# Editing a nanobody against a Bacillota eL8-family protein

This site poses a mixed chemical problem: nonpolar side chains on strands and a helix lie beside an acidic loop and charged helical residues. A binder must cover greasy surface without stranding polar groups away from water. The target is a ribosomal protein eL8/eL30/eS12/Gadd45 domain-containing protein from Bacillota.

Target sequence: MAMPHRLQTAKARAVGTRQTMRALEKGIAEVVFVAQDAEERVTRPVLELARRRGIPCVPVATMSELGKHCNINVGAATAAILRSELPRRATASG

Starting nanobody: DVQLVESGGGLVQAGGSLRLSCAASGFTFSDYYMYWGRQAPGKGREWVSGINWDGTPMYYADSVKGRFTISRDNAKNTLYLQMNNLKPEDTALYYCARWKTGGPAYNYWGQGTQVTVSS

Computed backbone of the complex, before any changes:
Amino acid sequence: MAMPHRLQTAKARAVGTRQTMRALEKGIAEVVFVAQDAEERVTRPVLELARRRGIPCVPVATMSELGKHCNINVGAATAAILRSELPRRATASG
Amino acid sequence: DVQLVESGGGLVQAGGSLRLSCAASGFTFSDYYMYWGRQAPGKGREWVSGINWDGTPMYYADSVKGRFTISRDNAKNTLYLQMNNLKPEDTALYYCARWKTGGPAYNYWGQGTQVTVSS
Repeated sequence: MAMPHRLQTAKARAVGTRQTMRALEKGIAEVVFVAQDAEERVTRPVLELARRRGIPCVPVATMSELGKHCNINVGAATAAILRSELPRRATASG
Repeated sequence: DVQLVESGGGLVQAGGSLRLSCAASGFTFSDYYMYWGRQAPGKGREWVSGINWDGTPMYYADSVKGRFTISRDNAKNTLYLQMNNLKPEDTALYYCARWKTGGPAYNYWGQGTQVTVSS
């Protein structure tokens, strides 16, 4: 069961770094995906915030491949599957 | 030059355990995220587990959660995968891969180590 397949069929997702960062900040990201060929300055903030929040990070070989898993015709540096409901406060506190 | 050399595979009965190792050389191991991937005959590659540079696990495939444990020893430049309660579905070629953001868009891995789980 390949994890990027879950992104193709997800009902709620963030596509692109701005949306992915907002999802992480709001505590609604379930898992993030990061293209390995994307620039460090774009992906590092996502990886660091995901690590701090304990959110799994799945690598995808290229931005083109990640875009395909998001069902778009352009590449994506990052993406996320979103939770179907808002997180409870107790799970978001460090 | 970069080398990743996997070892520790073999033939094992279902329910058994194996510990895979990945010896790294030719780069600063502690700067990289490390992953284990696998490929079963006639199937696509899948990521099994990943680990941050500081040894904090970052990912486990649903199919291996609770059975596999990823770890690393940065002093020995070695990545590990402890595999417990093995199932025939775990039969695959296992390979390690490194990743650092902003690097070349390619997967670097060695020949891999074969794990065969008999029923």

All structures and binding outcomes here are predictions, with no measurements behind them. Numbering runs sequentially along each chain rather than by an antibody scheme, and CDR1 to CDR3 are the nanobody's binding loops.

## N52W + Y59L + W99F

What comes of editing CDR2 and CDR3 together? Predicted binding is improved by N52W + Y59L + W99F, and all three edits carry forward.

Binder Asn52 only grazes target Arg51, whereas the broader Trp52 rests against Ala50 and Arg51. Binder Leu59 keeps target Met3 and trades Val58 for Pro56. Binder Phe99 retains target Val34 and Leu47 and gains Pro59, but gives up packing and a hydrogen bond with Gln36. Nearby, binder Lys100 gains a salt bridge to target Glu40. This candidate alone cannot apportion the credit.

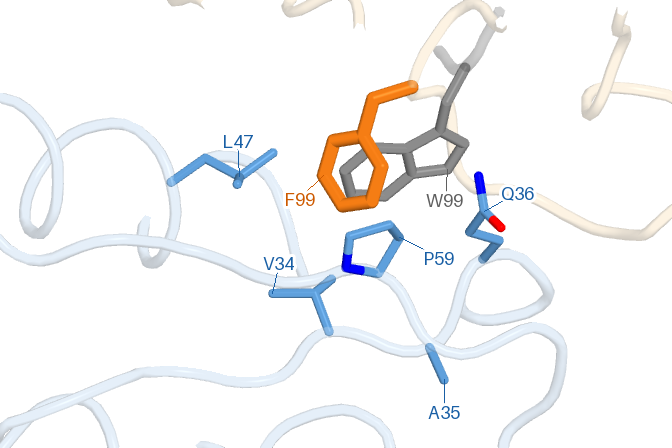
W99F near target Val34, Gln36, Leu47 and Pro59, with the old side chain gray, the new one orange and target residues blue. In every panel, a dashed line is a polar contact in that particular model; the text goes by what most predictions agree on, which may be fewer bonds.

## L59V + F99W + T101S

What if tryptophan returns to CDR3 while two other side chains shrink? L59V + F99W + T101S is expected to hurt.

In the best design so far, binder Thr101 packs against target Gln36 and Thr43 and hydrogen-bonds to Thr43 and the Ala38 backbone. Serine keeps the hydroxyl but lacks the methyl. The candidate cannot be placed reliably, so the cause stays open.

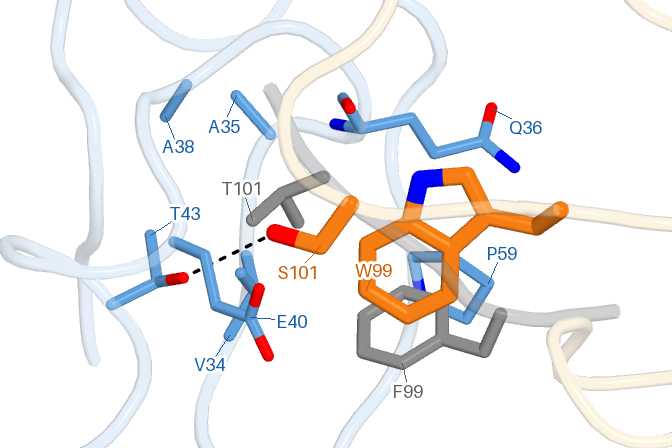
F99W + T101S beside target Val34, Gln36, Ala38 and Thr43.

## F99V + G102Y + P104H

Can bulk be redistributed along CDR3? F99V + G102Y + P104H is computed to be strongly unfavorable.

No dependable complex emerges. Valine may fall short of the target patch that binder Phe99 covers, and tyrosine may disturb the backbone hydrogen bonds from binder Gly102 to target Gln36 and Ala38. Binder Pro104 has no lasting contact to lose.

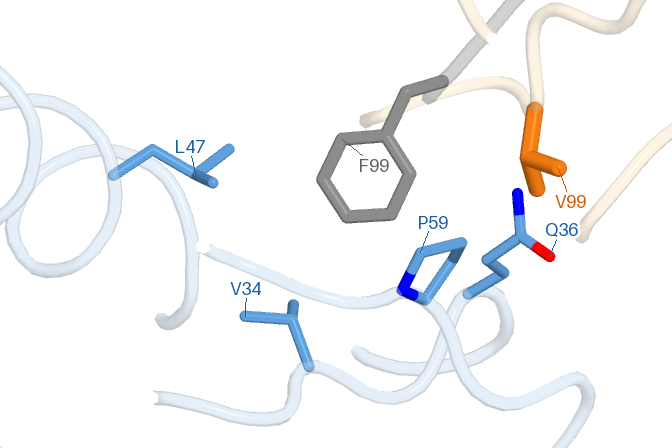
F99V laid onto the earlier pose, with target Val34, Gln36, Leu47 and Pro59.

## G102Y

How does the glycine edit fare alone? G102Y reduces predicted binding, though less than the preceding combination.

The bound arrangement is uncertain. Having no side chain, binder Gly102 probably lets CDR3 approach the backbone of target Gln36 and Ala38 more closely than tyrosine can.

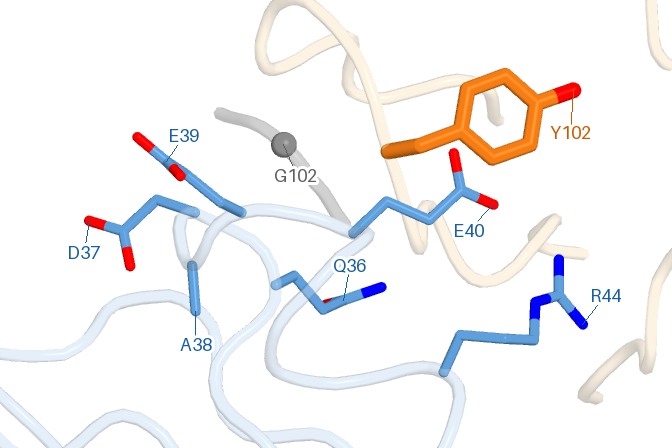
G102Y laid onto the earlier pose, near target Gln36, Asp37, Ala38 and Glu40.

## T56I

Does replacing a CDR2 hydroxyl with hydrocarbon matter? T56I is expected to help and joins the best design so far.

Binder Thr56 just brushes target Arg51, and Ile56 makes no persistent contact in this candidate. The contacts do not explain the gain.

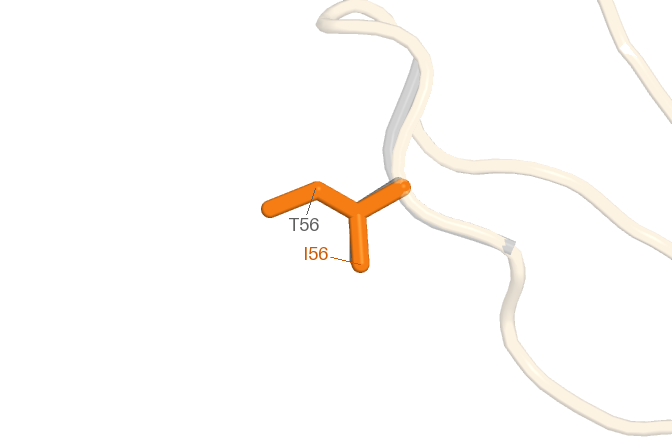
T56I with the old binder laid onto the new pose and no target residue close enough to draw.

## D31G

What happens when CDR1 loses an acidic side chain? With D31G, predicted binding is essentially unchanged, and the edit is not kept.

Neither residue at binder position 31 holds a contact with the target, which fits the neutral result.

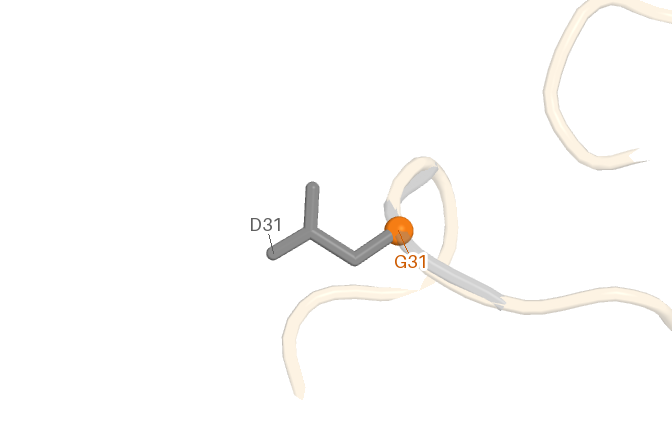
D31G with the old binder laid onto the new pose and no target residue within drawing range.

## F99W

Does a larger ring suit binder position 99? F99W on its own is computed to be unfavorable.

Binder Phe99 now lies against target Val34, Leu47, Cys57, Val58 and Pro59. Tryptophan picks up Gln36 but loses Cys57 and Val58, while binder Lys100 loses its backbone hydrogen bond to target Gln36. The indole seems to fit this nonpolar patch less neatly.

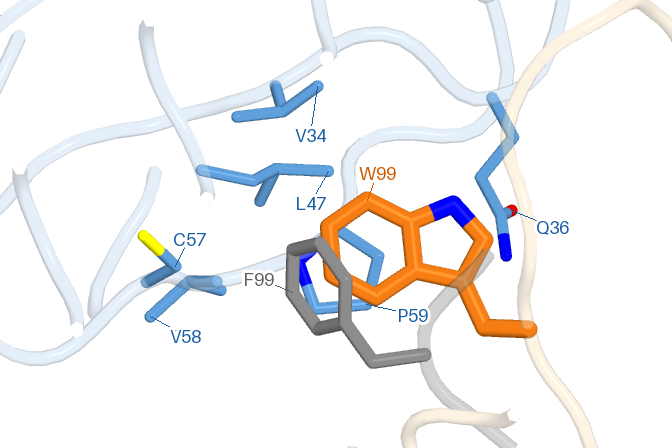
F99W among target Val34, Gln36, Leu47, Cys57, Val58 and Pro59.

## D31Y + F99L + G102Y

What about leucine at binder position 99, with new tyrosines in CDR1 and CDR3? Predicted binding is greatly reduced by D31Y + F99L + G102Y.

There is no trustworthy pose to inspect. G102Y is already unfavorable alone, and losing the ring of binder Phe99 may add to the cost, but leucine's own effect is not isolated.

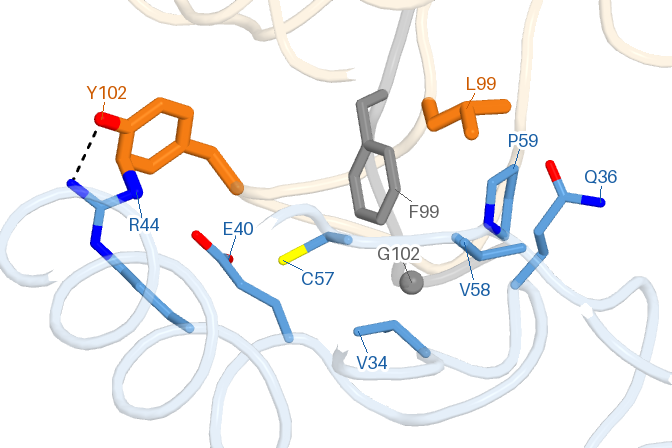
F99L + G102Y near target Val34, Gln36, Glu40 and Pro59.

## F99V

Is a small nonpolar side chain enough at this CDR3 position? F99V is expected to hurt badly.

Of the target patch under binder Phe99, valine reaches only Pro59. The salt bridge from binder Lys100 to target Glu40 also disappears. Together with the tryptophan result, this suggests that size and shape matter as well as greasiness.

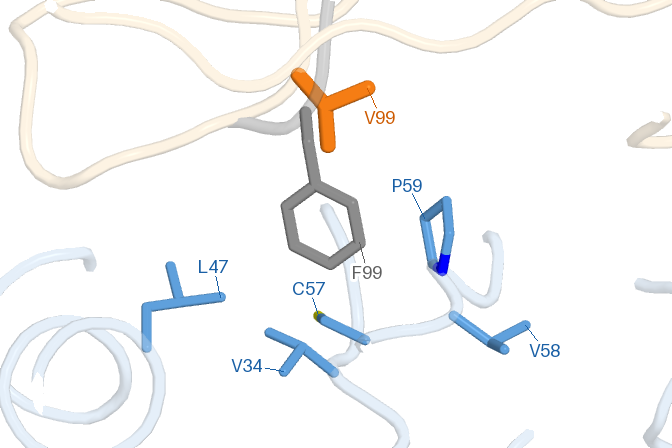
F99V with target Val34, Leu47, Cys57, Val58 and Pro59.

## W52N

What does restoring the original CDR2 asparagine do? W52N reduces predicted binding.

Binder Trp52 covers target Arg51, Gly54 and Ile55, while asparagine keeps no regular contact. A new salt bridge from binder Asp54 to target Arg51 apparently cannot replace a broad ring at the end of the helix.

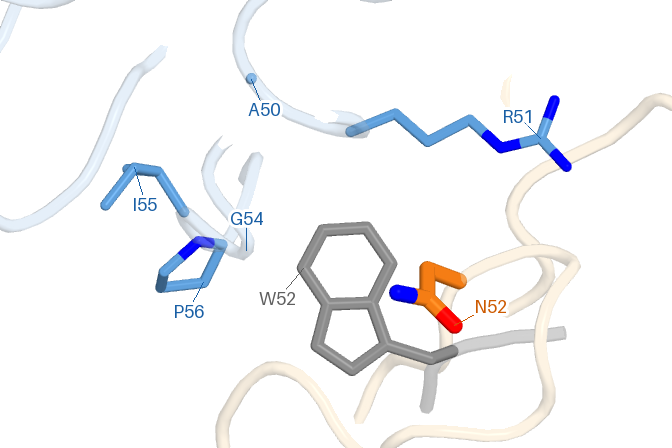
W52N beside target Ala50, Arg51, Gly54 and Ile55.

## Y35N + F99Y + Y108L

How does the binder respond to changing aromatic residues in CDR1 and CDR3? Y35N + F99Y + Y108L is computed to be highly unfavorable.

Binder Tyr35 hydrogen-bonds to target Gln36 and leans on Pro59, whereas Asn35 scarcely reaches Pro59. Binder Tyr99 packs only against target Val34 and Gln36, perhaps because its hydroxyl suits the nonpolar patch poorly. Binder Leu108 loses a faint contact with target Gln36. No single edit can be blamed.

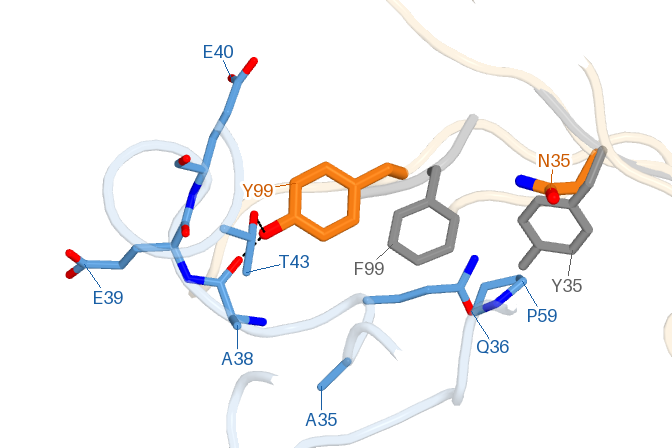
Y35N + F99Y with the old binder laid onto the new pose, near target Gln36, Ala38, Thr43 and Pro59.

## Y33W

What does a bigger ring do at position 33 of CDR1? Y33W is expected to hurt.

Tryptophan keeps target Cys57 and adds Leu47. However, binder Tyr35 loses its hydrogen bond to target Gln36, and binder Trp47 and Leu59 leave target Met3. The extra bulk may shift how the neighboring residues sit.

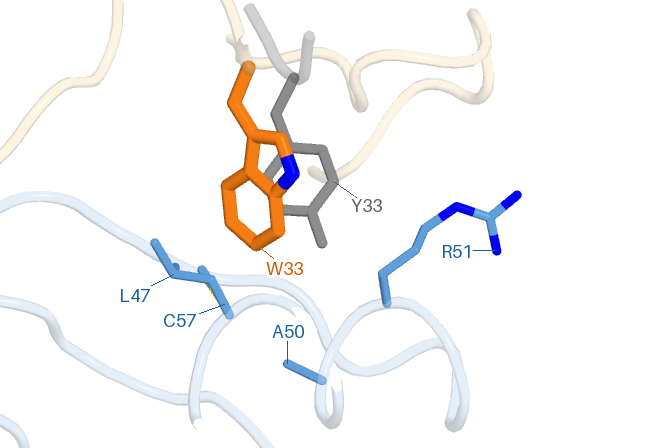
Y33W near target Leu47, Ala50, Arg51 and Cys57.

## Y35R

Can arginine stand in for binder Tyr35 in CDR1? Predicted binding is sharply reduced by Y35R.

The candidate finds no convincing placement. Arginine can donate hydrogen bonds, but a flexible, charged chain is probably a poor substitute for a ring against target Pro59.

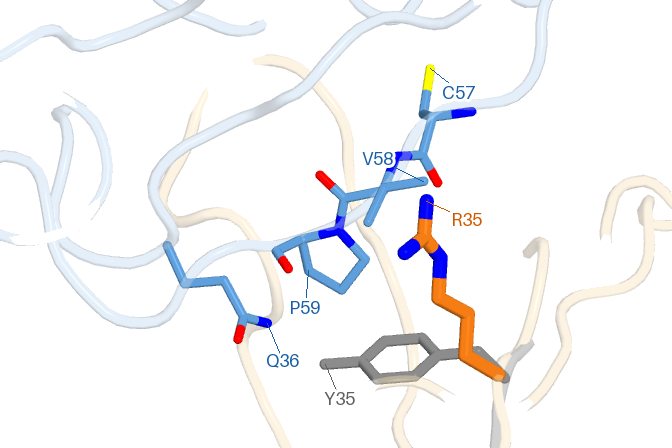
Y35R laid onto the earlier pose, with target Gln36, Cys57, Val58 and Pro59.

## Y35G

And if that side chain is removed altogether? Y35G is computed to be very unfavorable.

Glycine loses both the hydrogen bond to target Gln36 and the packing against Pro59. Since long and minimal replacements both fare poorly, tyrosine's pairing of ring and hydroxyl appears important.

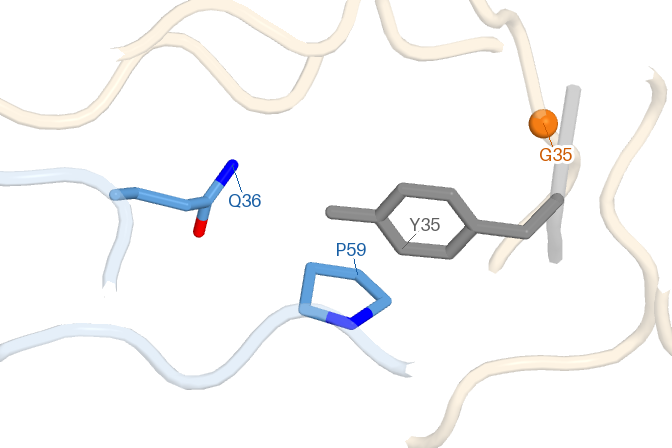
Y35G beside target Gln36 and Pro59.

## Y33G

What does glycine do at nearby binder position 33? Y33G improves predicted binding and is kept.

The tyrosine's contact with target Cys57 goes, but binder Tyr35 switches its hydrogen bond from target Gln36 to the Cys57 backbone. Binder framework residue Trp47 regains a hydrogen bond to the backbone of target Pro59. Less bulk may let these neighbors settle, consistent with the opposite result for Y33W.

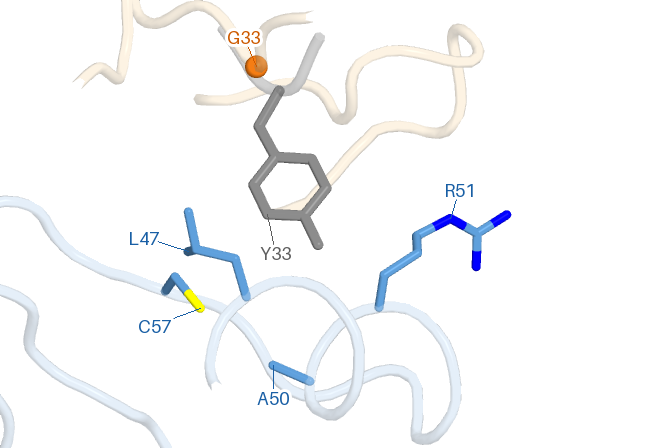
Y33G near target Leu47, Ala50, Arg51 and Cys57.

## G102K + G103K + A105H

How do basic residues in CDR3 fare beside the target's acidic loop? G102K + G103K + A105H is expected to hurt severely.

Binder Lys102 lacks glycine's backbone hydrogen bonds to target Gln36 and Ala38 and merely skims Glu40. Binder Lys103 loses glycine's light contact with the loop, and His105 only grazes target Thr62. Binder Lys100 also loses its salt bridge. Loop fit seems to outweigh added charge, although these edits are not separated.

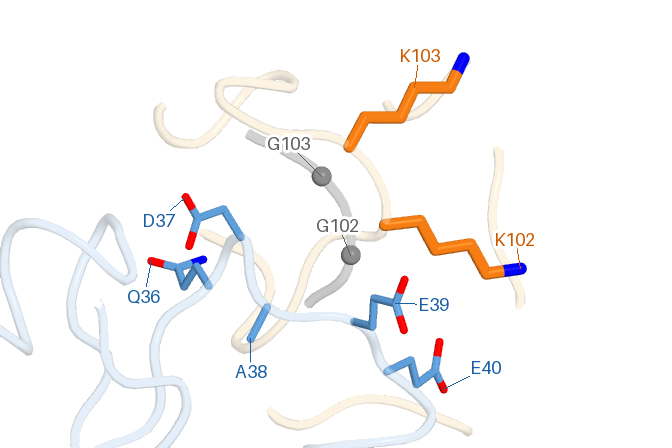
G102K + G103K beside target Gln36, Asp37, Ala38, Glu39 and Glu40.

## N52W + Y59L + W99F + T56I + Y33G

The best design overall carries these five edits. Its predicted binding is greatly improved over the start, and its modelled interface is moderately confident.

Final sequence: DVQLVESGGGLVQAGGSLRLSCAASGFTFSDYGMYWGRQAPGKGREWVSGIWWDGIPMLYADSVKGRFTISRDNAKNTLYLQMNNLKPEDTALYYCARFKTGGPAYNYWGQGTQVTVSS

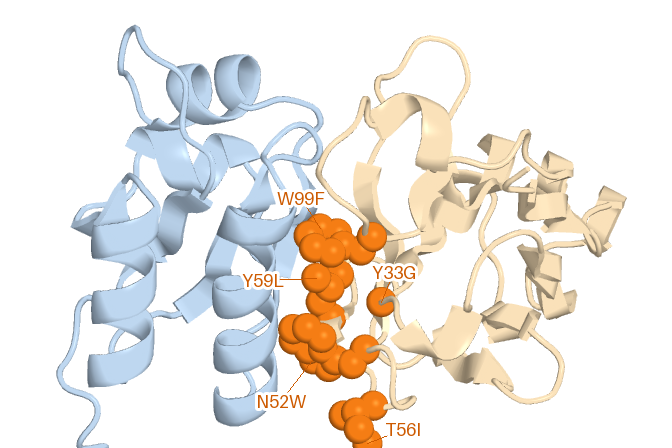
The final complex, with the target pale blue, the binder pale orange and side chains that differ from the start as orange spheres.

## What this target wants from a binder

The predictions favor phenylalanine at binder position 99, against target Val34, Leu47 and Pro59. They also favor tyrosine at binder position 35, which joins Trp47 in packing against target Pro59 and hydrogen-bonding to that strand's backbone. In CDR2, a broad Trp52 covers target Ala50, Arg51 and Cys57, while binder Asp54 pairs with target Arg51. Isoleucine is preferred to threonine at binder position 56 and touches target Arg51 in the final model.

On the polar side, the favored design keeps binder Lys100 for target Glu40, binder Thr101 for target Thr43 and Ala38, and binder Gly102 for backbone pairing with the target loop.

The predictions argue against enlarging or shrinking binder Phe99, replacing Tyr35 or Trp52, and putting a large side chain at position 102. They also discourage bulk at binder position 33, where glycine fares best of the residues tried.